# Designing a minibinder for a Moraxella DUF3828 protein

How can a small protein cover aromatic and aliphatic side chains while also satisfying the polar and charged groups beside them? That is the problem posed by this largely helical site on a DUF3828 domain-containing protein from Moraxella.

Target sequence: MKKVLKKTAFLLALAPLAITYGHANPSDNQSKIAIAKKVISNLDQRIPTILSHADNDFSTIANYADFVAERDNYISCAPWDWIGGQDYVQSRINRSANYTLLKNGQVRARFNVGVQGGKPVEIVDFAFIKQNGRYVISDIIVDDTSFIQATIECLQESDYI

Starting minibinder: MTAEEIVREILSSSGYEDSEDYDEIIQDILDEYYEAGLPEDKEPTYEDLAELFVKYILKKRKK

Co-folded model of the target and the binder:
Amino acid sequence: MKKVLKKTAFLLALAPLAITYGHANPSDNQSKIAIAKKVISNLDQRIPTILSHADNDFSTIANYADFVAERDNYISCAPWDWIGGQDYVQSRINRSANYTLLKNGQVRARFNVGVQGGKPVEIVDFAFIKQNGRYVISDIIVDDTSFIQATIECLQESDYI
Amino acid sequence: MTAEEIVREILSSSGYEDSEDYDEIIQDILDEYYEAGLPEDKEPTYEDLAELFVKYILKKRKK
């Protein structure tokens, strides 16, 4: 089976010159918030949206986890469902979402997923690094747990690395 | 495919083509792959090189 890893090139053009928001202002913080909002406001596309805004190391680790899971018919070590869950009401998320820049430079997305029996409020923190003049996602933190670290630990426990 | 072709495909699909150290990363991965002492006739696979690249990333992040 040939797996062509998708380049992010198509998706890297996604906000048109996105920078677009064009604006040399205090825009560093606005660009981080815009990325977090793009992810949370369309959770059906969370995976490609995150990967199109992620640093290369994040993408490589997450793509490898997804690749070996698909090959071996396992659940992926990359815990994509931490970001909004499997069951959510997007319109309710969008009406309730609040985005806050934290002191450490991360962006906290806080929102209500709108489903019975789930957590009443979700908190997803996005960590960033600057790469080629743009902020990219370097990690995602949910319940004080790192997405990347959890992926790595799962890959190690499964003998994939 | 050769091991080098596989490594280049992995790196390009993840966006590393624009990295200042692109060629150095490729050479480092290939050096580790060949230092493993594998049988000469073993065909390189995507899985083997991808695993090495993930390990390379982990070493880099510890610094």

All structures and outcomes here are computed, and none has been checked by experiment. Each step is compared with the baseline, the best design so far. Substitutions always belong to the binder.

## Step 1: S12M and A50D

Would the S12M/A50D variant bind more weakly than the baseline, or more strongly?

Prediction: More weakly, most likely. In the baseline, S12 in helix 1 grazes target K7, and A50 in helix 3 rests against target Y64. The variant cannot be placed reliably. A charge beside that ring may be costly, though the two substitutions are not tested separately.

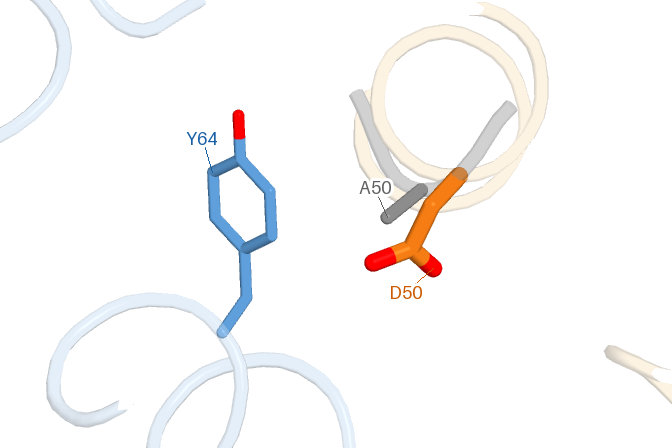
A50D beside target Y64, with the old side chain gray, the new one orange and the target's residues blue. Throughout, dashed lines are the polar contacts of just the one model drawn; a bond that most other predictions lack is treated as absent in the text.

## Step 2: S14H and E17G

Is the effect of S14H and E17G on affinity positive, negative, or null?

Prediction: Negative. S14 in helix 1 hydrogen-bonds to target T60, and loop residue E17 forms a salt bridge with target K7. The new pose is uncertain, but glycine cannot keep that bridge and may also loosen the loop.

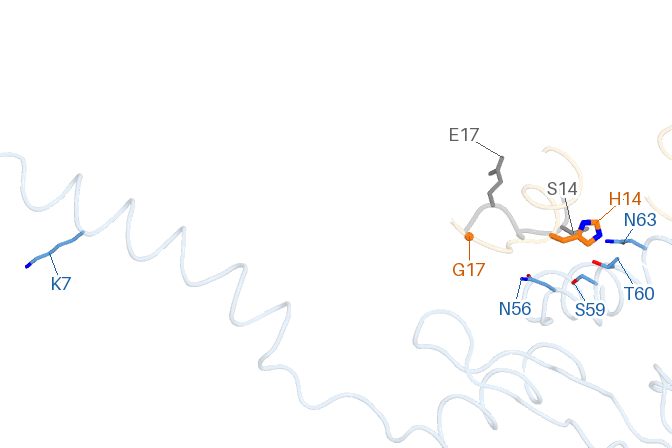
S14H and E17G with target K7, N56, S59, T60 and N63.

## Step 3: E35A, A50K and E51I

Do E35A, A50K and E51I disrupt association with the target?

Prediction: Yes, association is disrupted. E35 in helix 2 has no lasting target contact, while in helix 3, A50 meets target Y64 and E51 meets target Y160 and I161. No dependable pose emerges. Both charges at position 50 have now accompanied losses, suggesting a nonpolar preference.

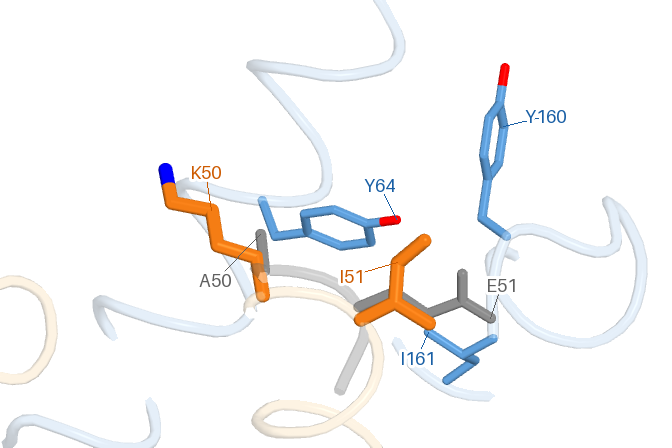
E51I and A50K with target Y64, Y160 and I161.

## Step 4: E47Y and I57D

Would E47Y with I57D weaken binding, or strengthen it?

Prediction: Weaken it, most likely. In helix 3, E47 forms a salt bridge with target R71, and I57 lies against target D57 and T60. The variant's placement is unresolved, but it removes a charge pair and could bring two aspartates together.

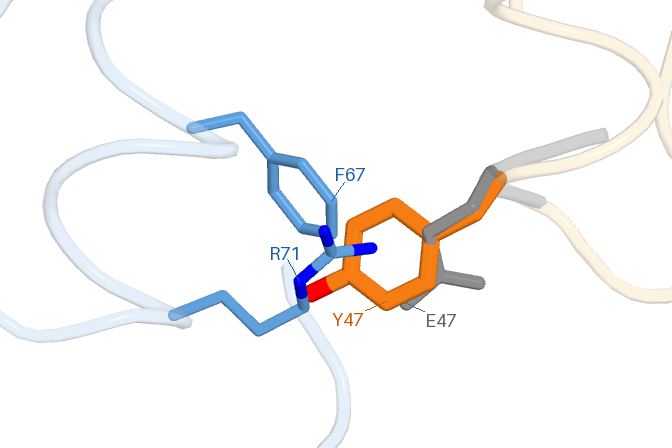
E47Y, overlaid on the baseline pose, with target F67 and R71.

## Step 5: S14R and E51M

Is the effect of S14R and E51M on affinity positive, negative, or null?

Prediction: Positive, and both enter the baseline. Position 14 trades its hydrogen bond to target T60 for packing against T60 and N63. M51 keeps the contacts with target Y160 and I161 and adds Y64. Flexible, uncharged methionine plausibly suits this hydrophobic cluster better than glutamate, although either substitution could supply the gain.

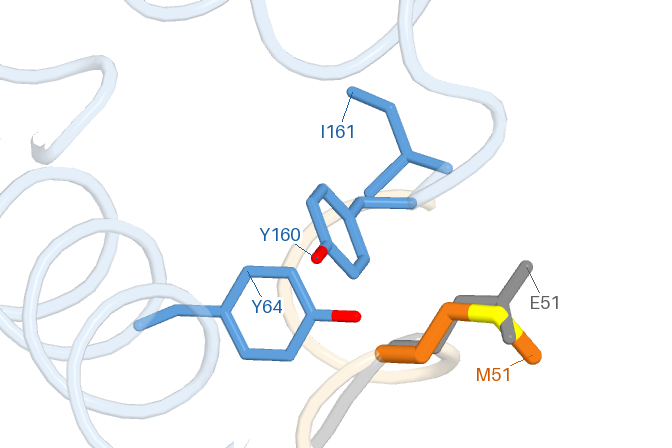
E51M with target Y64, Y160 and I161.

## Step 6: Y16R and F53Y

Do Y16R and F53Y disrupt association?

Prediction: Yes, they do. Loop residue Y16 leans on target N56 and hydrogen-bonds to the backbone of N56 and D57, as well as to the D57 and T60 side chains. R16 offers only a salt bridge to target D57. In helix 3, Y53 stays against target T60 and adds a hydrogen bond to D57, while binder I57 reaches target I61. However, binder R14 and G15 lose their contacts, so the additions apparently cannot replace the loop's network.

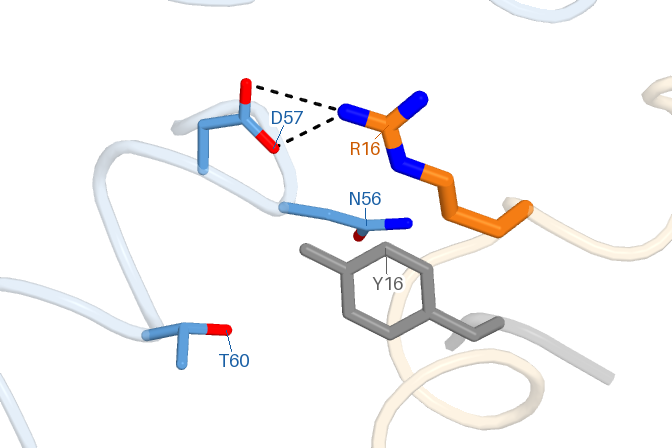
Y16R with target N56, D57 and T60.

## Step 7: E47Y and I57L

Would the E47Y/I57L variant bind more weakly, or more strongly?

Prediction: Far more weakly, most likely. Baseline E47 touches target F67 and pairs with R71, while I57 covers target D57 and T60. The variant finds no convincing pose. E47Y now accompanies a loss even with a conservative partner, which casts suspicion on it without clearing leucine.

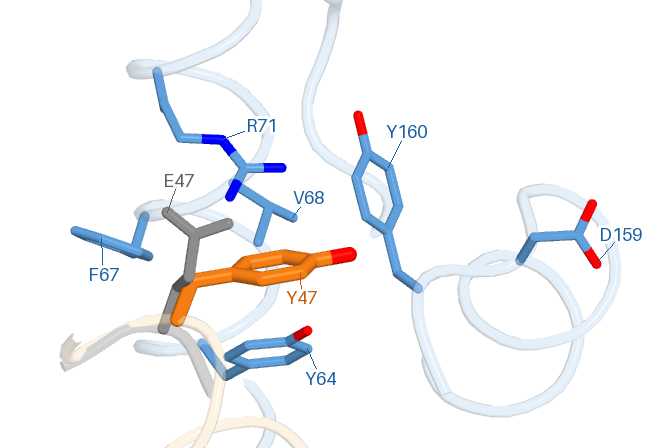
E47Y, overlaid on the baseline pose, among target residues including F67, R71 and Y160.

## Step 8: F53Y and V54I

Is the effect of F53Y and V54I on affinity positive, negative, or null?

Prediction: Strongly negative. F53 sits against target T60, and its helix 3 neighbor V54 against target Y64 and I161. Adding just a hydroxyl and a methyl group leaves the binder without a reliable placement, perhaps because space here is tight.

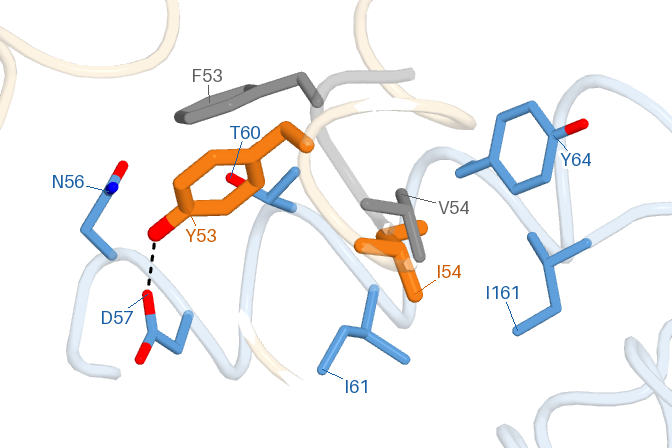
V54I and F53Y among target residues including T60, Y64 and I161.

## Step 9: Y46I and F53K

Do Y46I and F53K disrupt association?

Prediction: Yes, severely. Two rings leave helix 3: Y46, which contacts target F67, and F53, which contacts target T60. The resulting pose is uncertain. Lost packing surface and the cost of burying lysine are both plausible causes.

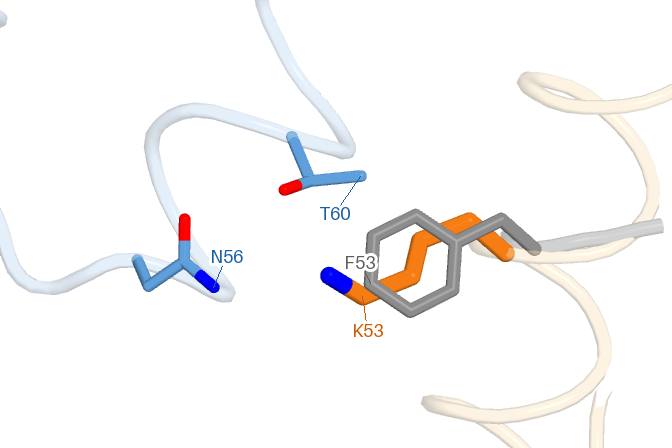
F53K with target N56 and T60.

## Step 10: E47R and R61K

Would E47R with R61K weaken binding, or strengthen it?

Prediction: Weaken it greatly, most likely. Binder R61, late in helix 3, only brushes target D57 and I148, whereas E47 pairs with target R71. Reversing the charge at position 47 could create repulsion, though there is no trustworthy pose to show it.

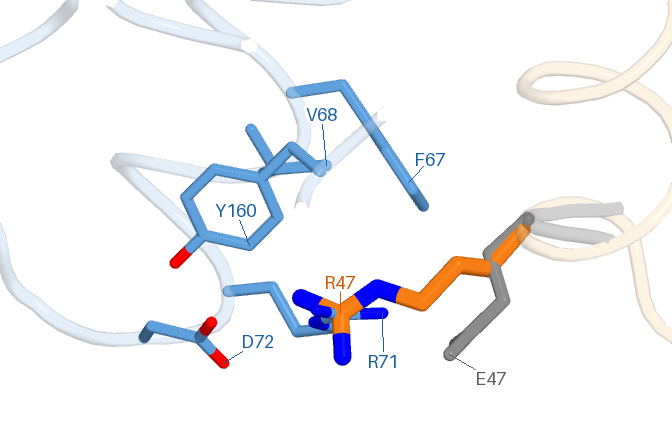
E47R, overlaid on the baseline pose, among target residues including F67, R71 and D72.

## Step 11: E47W, V54W and I57H

Is the effect of E47W, V54W and I57H on affinity positive, negative, or null?

Prediction: Strongly negative. The original residues line one face of helix 3, meeting target R71, Y64 and T60, respectively, among others. The variant has no clear docking position. Three bulky rings may keep the helix from seating.

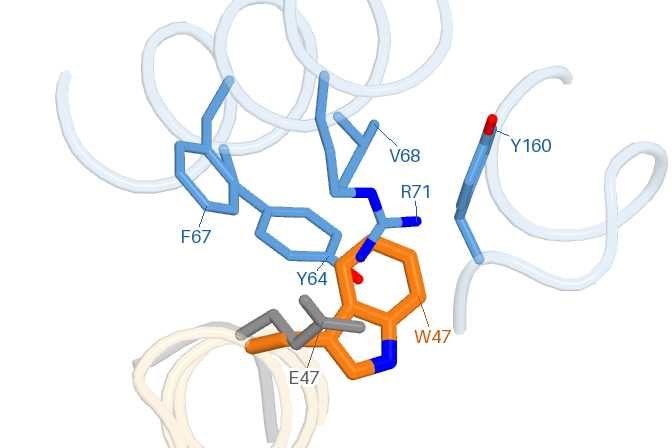
E47W, overlaid on the baseline pose, among target residues including Y64, F67 and R71.

## Step 12: M51V and I57N

Do M51V and I57N disrupt association?

Prediction: Yes, severely. M51 spans target Y64, Y160 and I161, and I57 rests on target D57 and T60. The new contacts cannot be assigned, but valine may be too short for the first role and asparagine too polar for the second.

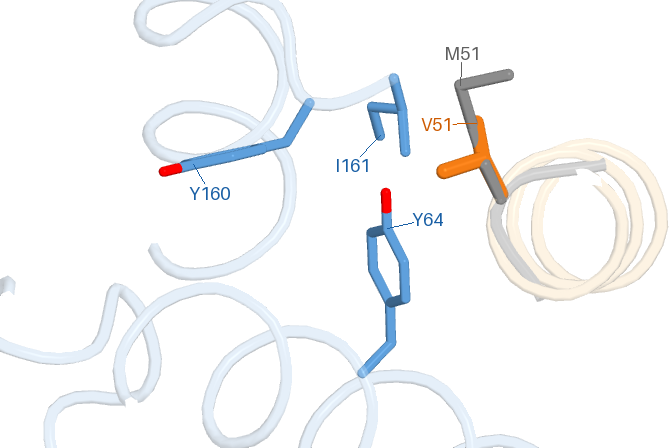
M51V, overlaid on the baseline pose, with target Y64, Y160 and I161.

## Step 13: R14I and Y16F

Would the R14I/Y16F variant bind more weakly, or more strongly?

Prediction: Far more weakly, most likely. R14 lies along target T60 and N63, while Y16 hydrogen-bonds to target N56, D57 and T60. Phenylalanine keeps the ring but lacks the hydroxyl. That is a likely cost, although the pose is unresolved and R14I may contribute.

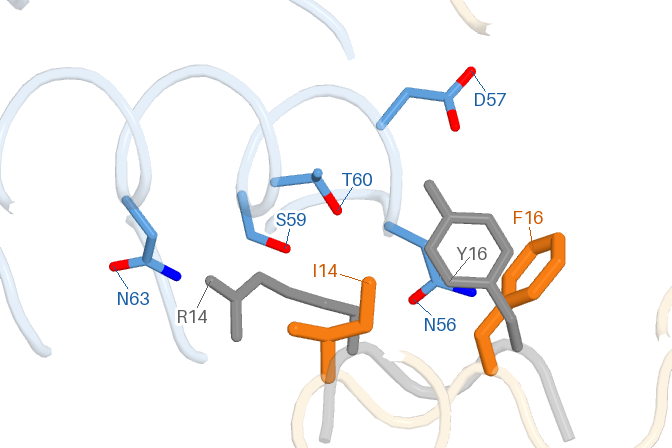
R14I and Y16F, overlaid on the baseline pose, with target N56, D57, S59, T60 and N63.

## Step 14: E47A and I57V

Is the effect of E47A and I57V on affinity positive, negative, or null?

Prediction: Negative. A47 still touches target F67 but loses R71, salt bridge included. V57 keeps target D57 but no longer reaches T60. Binder Y16 also loses its hydrogen bond to the backbone of target N56. Shorter side chains seem to preserve the pose while thinning the interface.

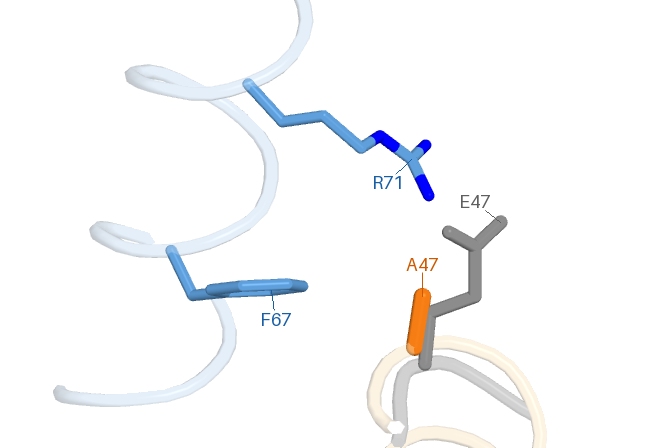
E47A with target F67 and R71.

## Step 15: E43P, A50L and K55R

Do E43P, A50L and K55R disrupt association?

Prediction: No, association is greatly promoted, and all three join the baseline. Loop position 43 makes no steady target contact before or after. In helix 3, L50 and R55 keep their predecessors' partners, target Y64 and I161. Binder I57 gains target I61 and binder L58 gains target I161, while binder R14 and Y46 lose their packing.

These contacts alone do not explain so large a gain. Leucine may cover the tyrosine ring more fully than alanine, and proline may stiffen the loop, but neither is tested alone.

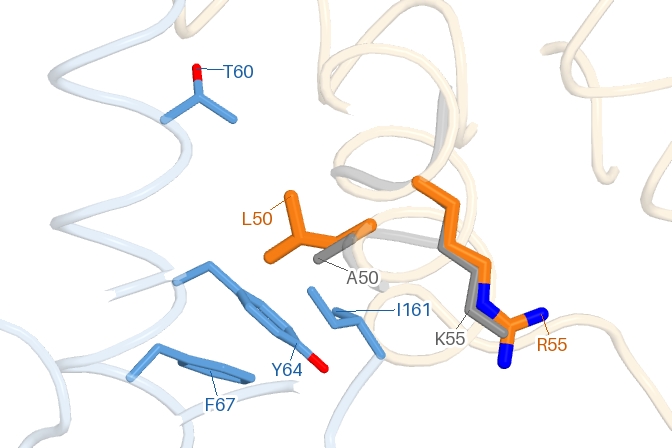
A50L and K55R with target T60, Y64, F67 and I161.

## Step 16: L58V and R61A

Would L58V with R61A weaken binding, or strengthen it?

Prediction: Strengthen it, most likely, so both are carried forward. Near the end of helix 3, V58 retains target I152 but gives up I161. A61 drops the arginine's glancing contacts with target I61 and I148. The contacts offer no clear explanation, though removing a charge near these isoleucines might help.

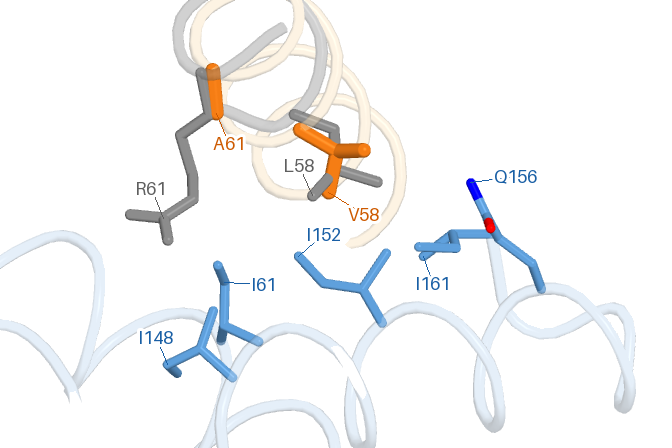
L58V and R61A with target I61, I148, I152, Q156 and I161.

## Step 17: S13I and F53L

Is the effect of S13I and F53L on affinity positive, negative, or null?

Prediction: Strongly negative. Position 13 in helix 1 has no stable target contact in either form, and L53 still meets target T60. Binder M51 loses target I161, while binder E47 gains packing with target R71 and binder V54 with target T60 and I61. This reshuffling does not readily explain the loss. Removing the ring may shift helix 3, or I13 may disturb the fold.

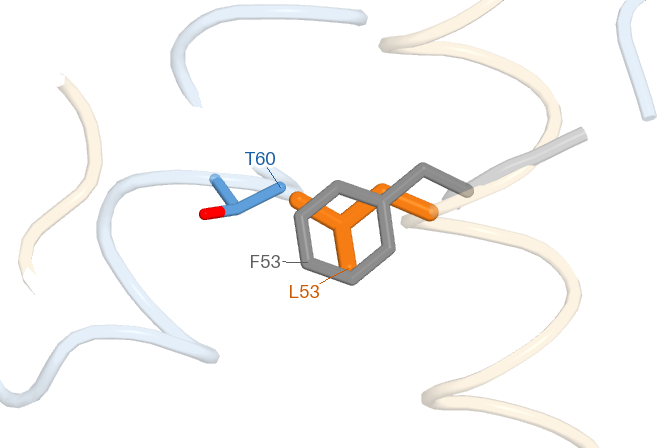
F53L with target T60.

## Step 18: Y16H and M51F

Do Y16H and M51F disrupt association?

Prediction: Yes, severely. H16 lies against target N56 and D57 but keeps only the hydrogen bond to T60. F51 retains target Y160 and I161 but loses Y64. Histidine may lack tyrosine's reach, and phenylalanine may lack methionine's flexibility.

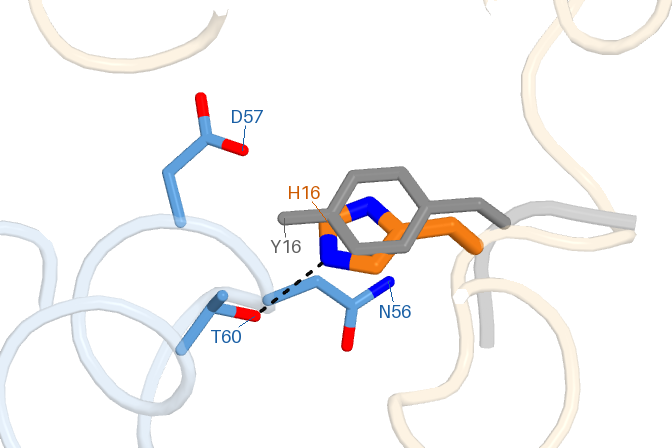
Y16H with target N56, D57 and T60.

## The final design

The best design comes from step 16 and carries S14R, E43P, A50L, E51M, K55R, L58V and R61A. Its interface is modelled with confidence, and it is predicted to bind far better than the start.

Final sequence: MTAEEIVREILSSRGYEDSEDYDEIIQDILDEYYEAGLPEDKPPTYEDLLMLFVRYIVKKAKK

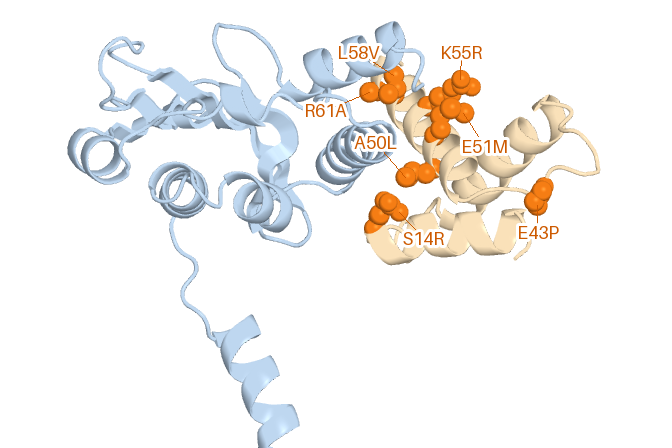
The final complex, with the target pale blue, the binder pale orange and side chains that differ from the start as orange spheres.

## What this target wants from a binder

The predictions favor a closely fitted nonpolar face on helix 3. Binder L50, M51 and V54 gather around target Y64, with M51 also reaching target Y160 and I161. Binder F53 covers target T60, binder I57 spans target D57, T60 and I61, and binder V58 meets target I152.

Around that face, they favor tyrosine at binder position 16, hydrogen-bonding to target N56, D57 and T60 beside a backbone bond from binder G15. Binder R14 rests on target T60, binder R55 on target I161, and binder K60 pairs with target D57. Glutamate remains preferred at position 47, although its salt bridge is absent from the final model, where it touches target F67.

The predictions disfavor variants that put a charge at binder position 50, enlarge V54, exchange M51 for valine or phenylalanine, or replace Y16, E47, F53 or I57. Because every step combines substitutions, each preference is an inference. Together they point to nonpolar side chains of matching size and shape, beside an intact hydrogen-bonding loop.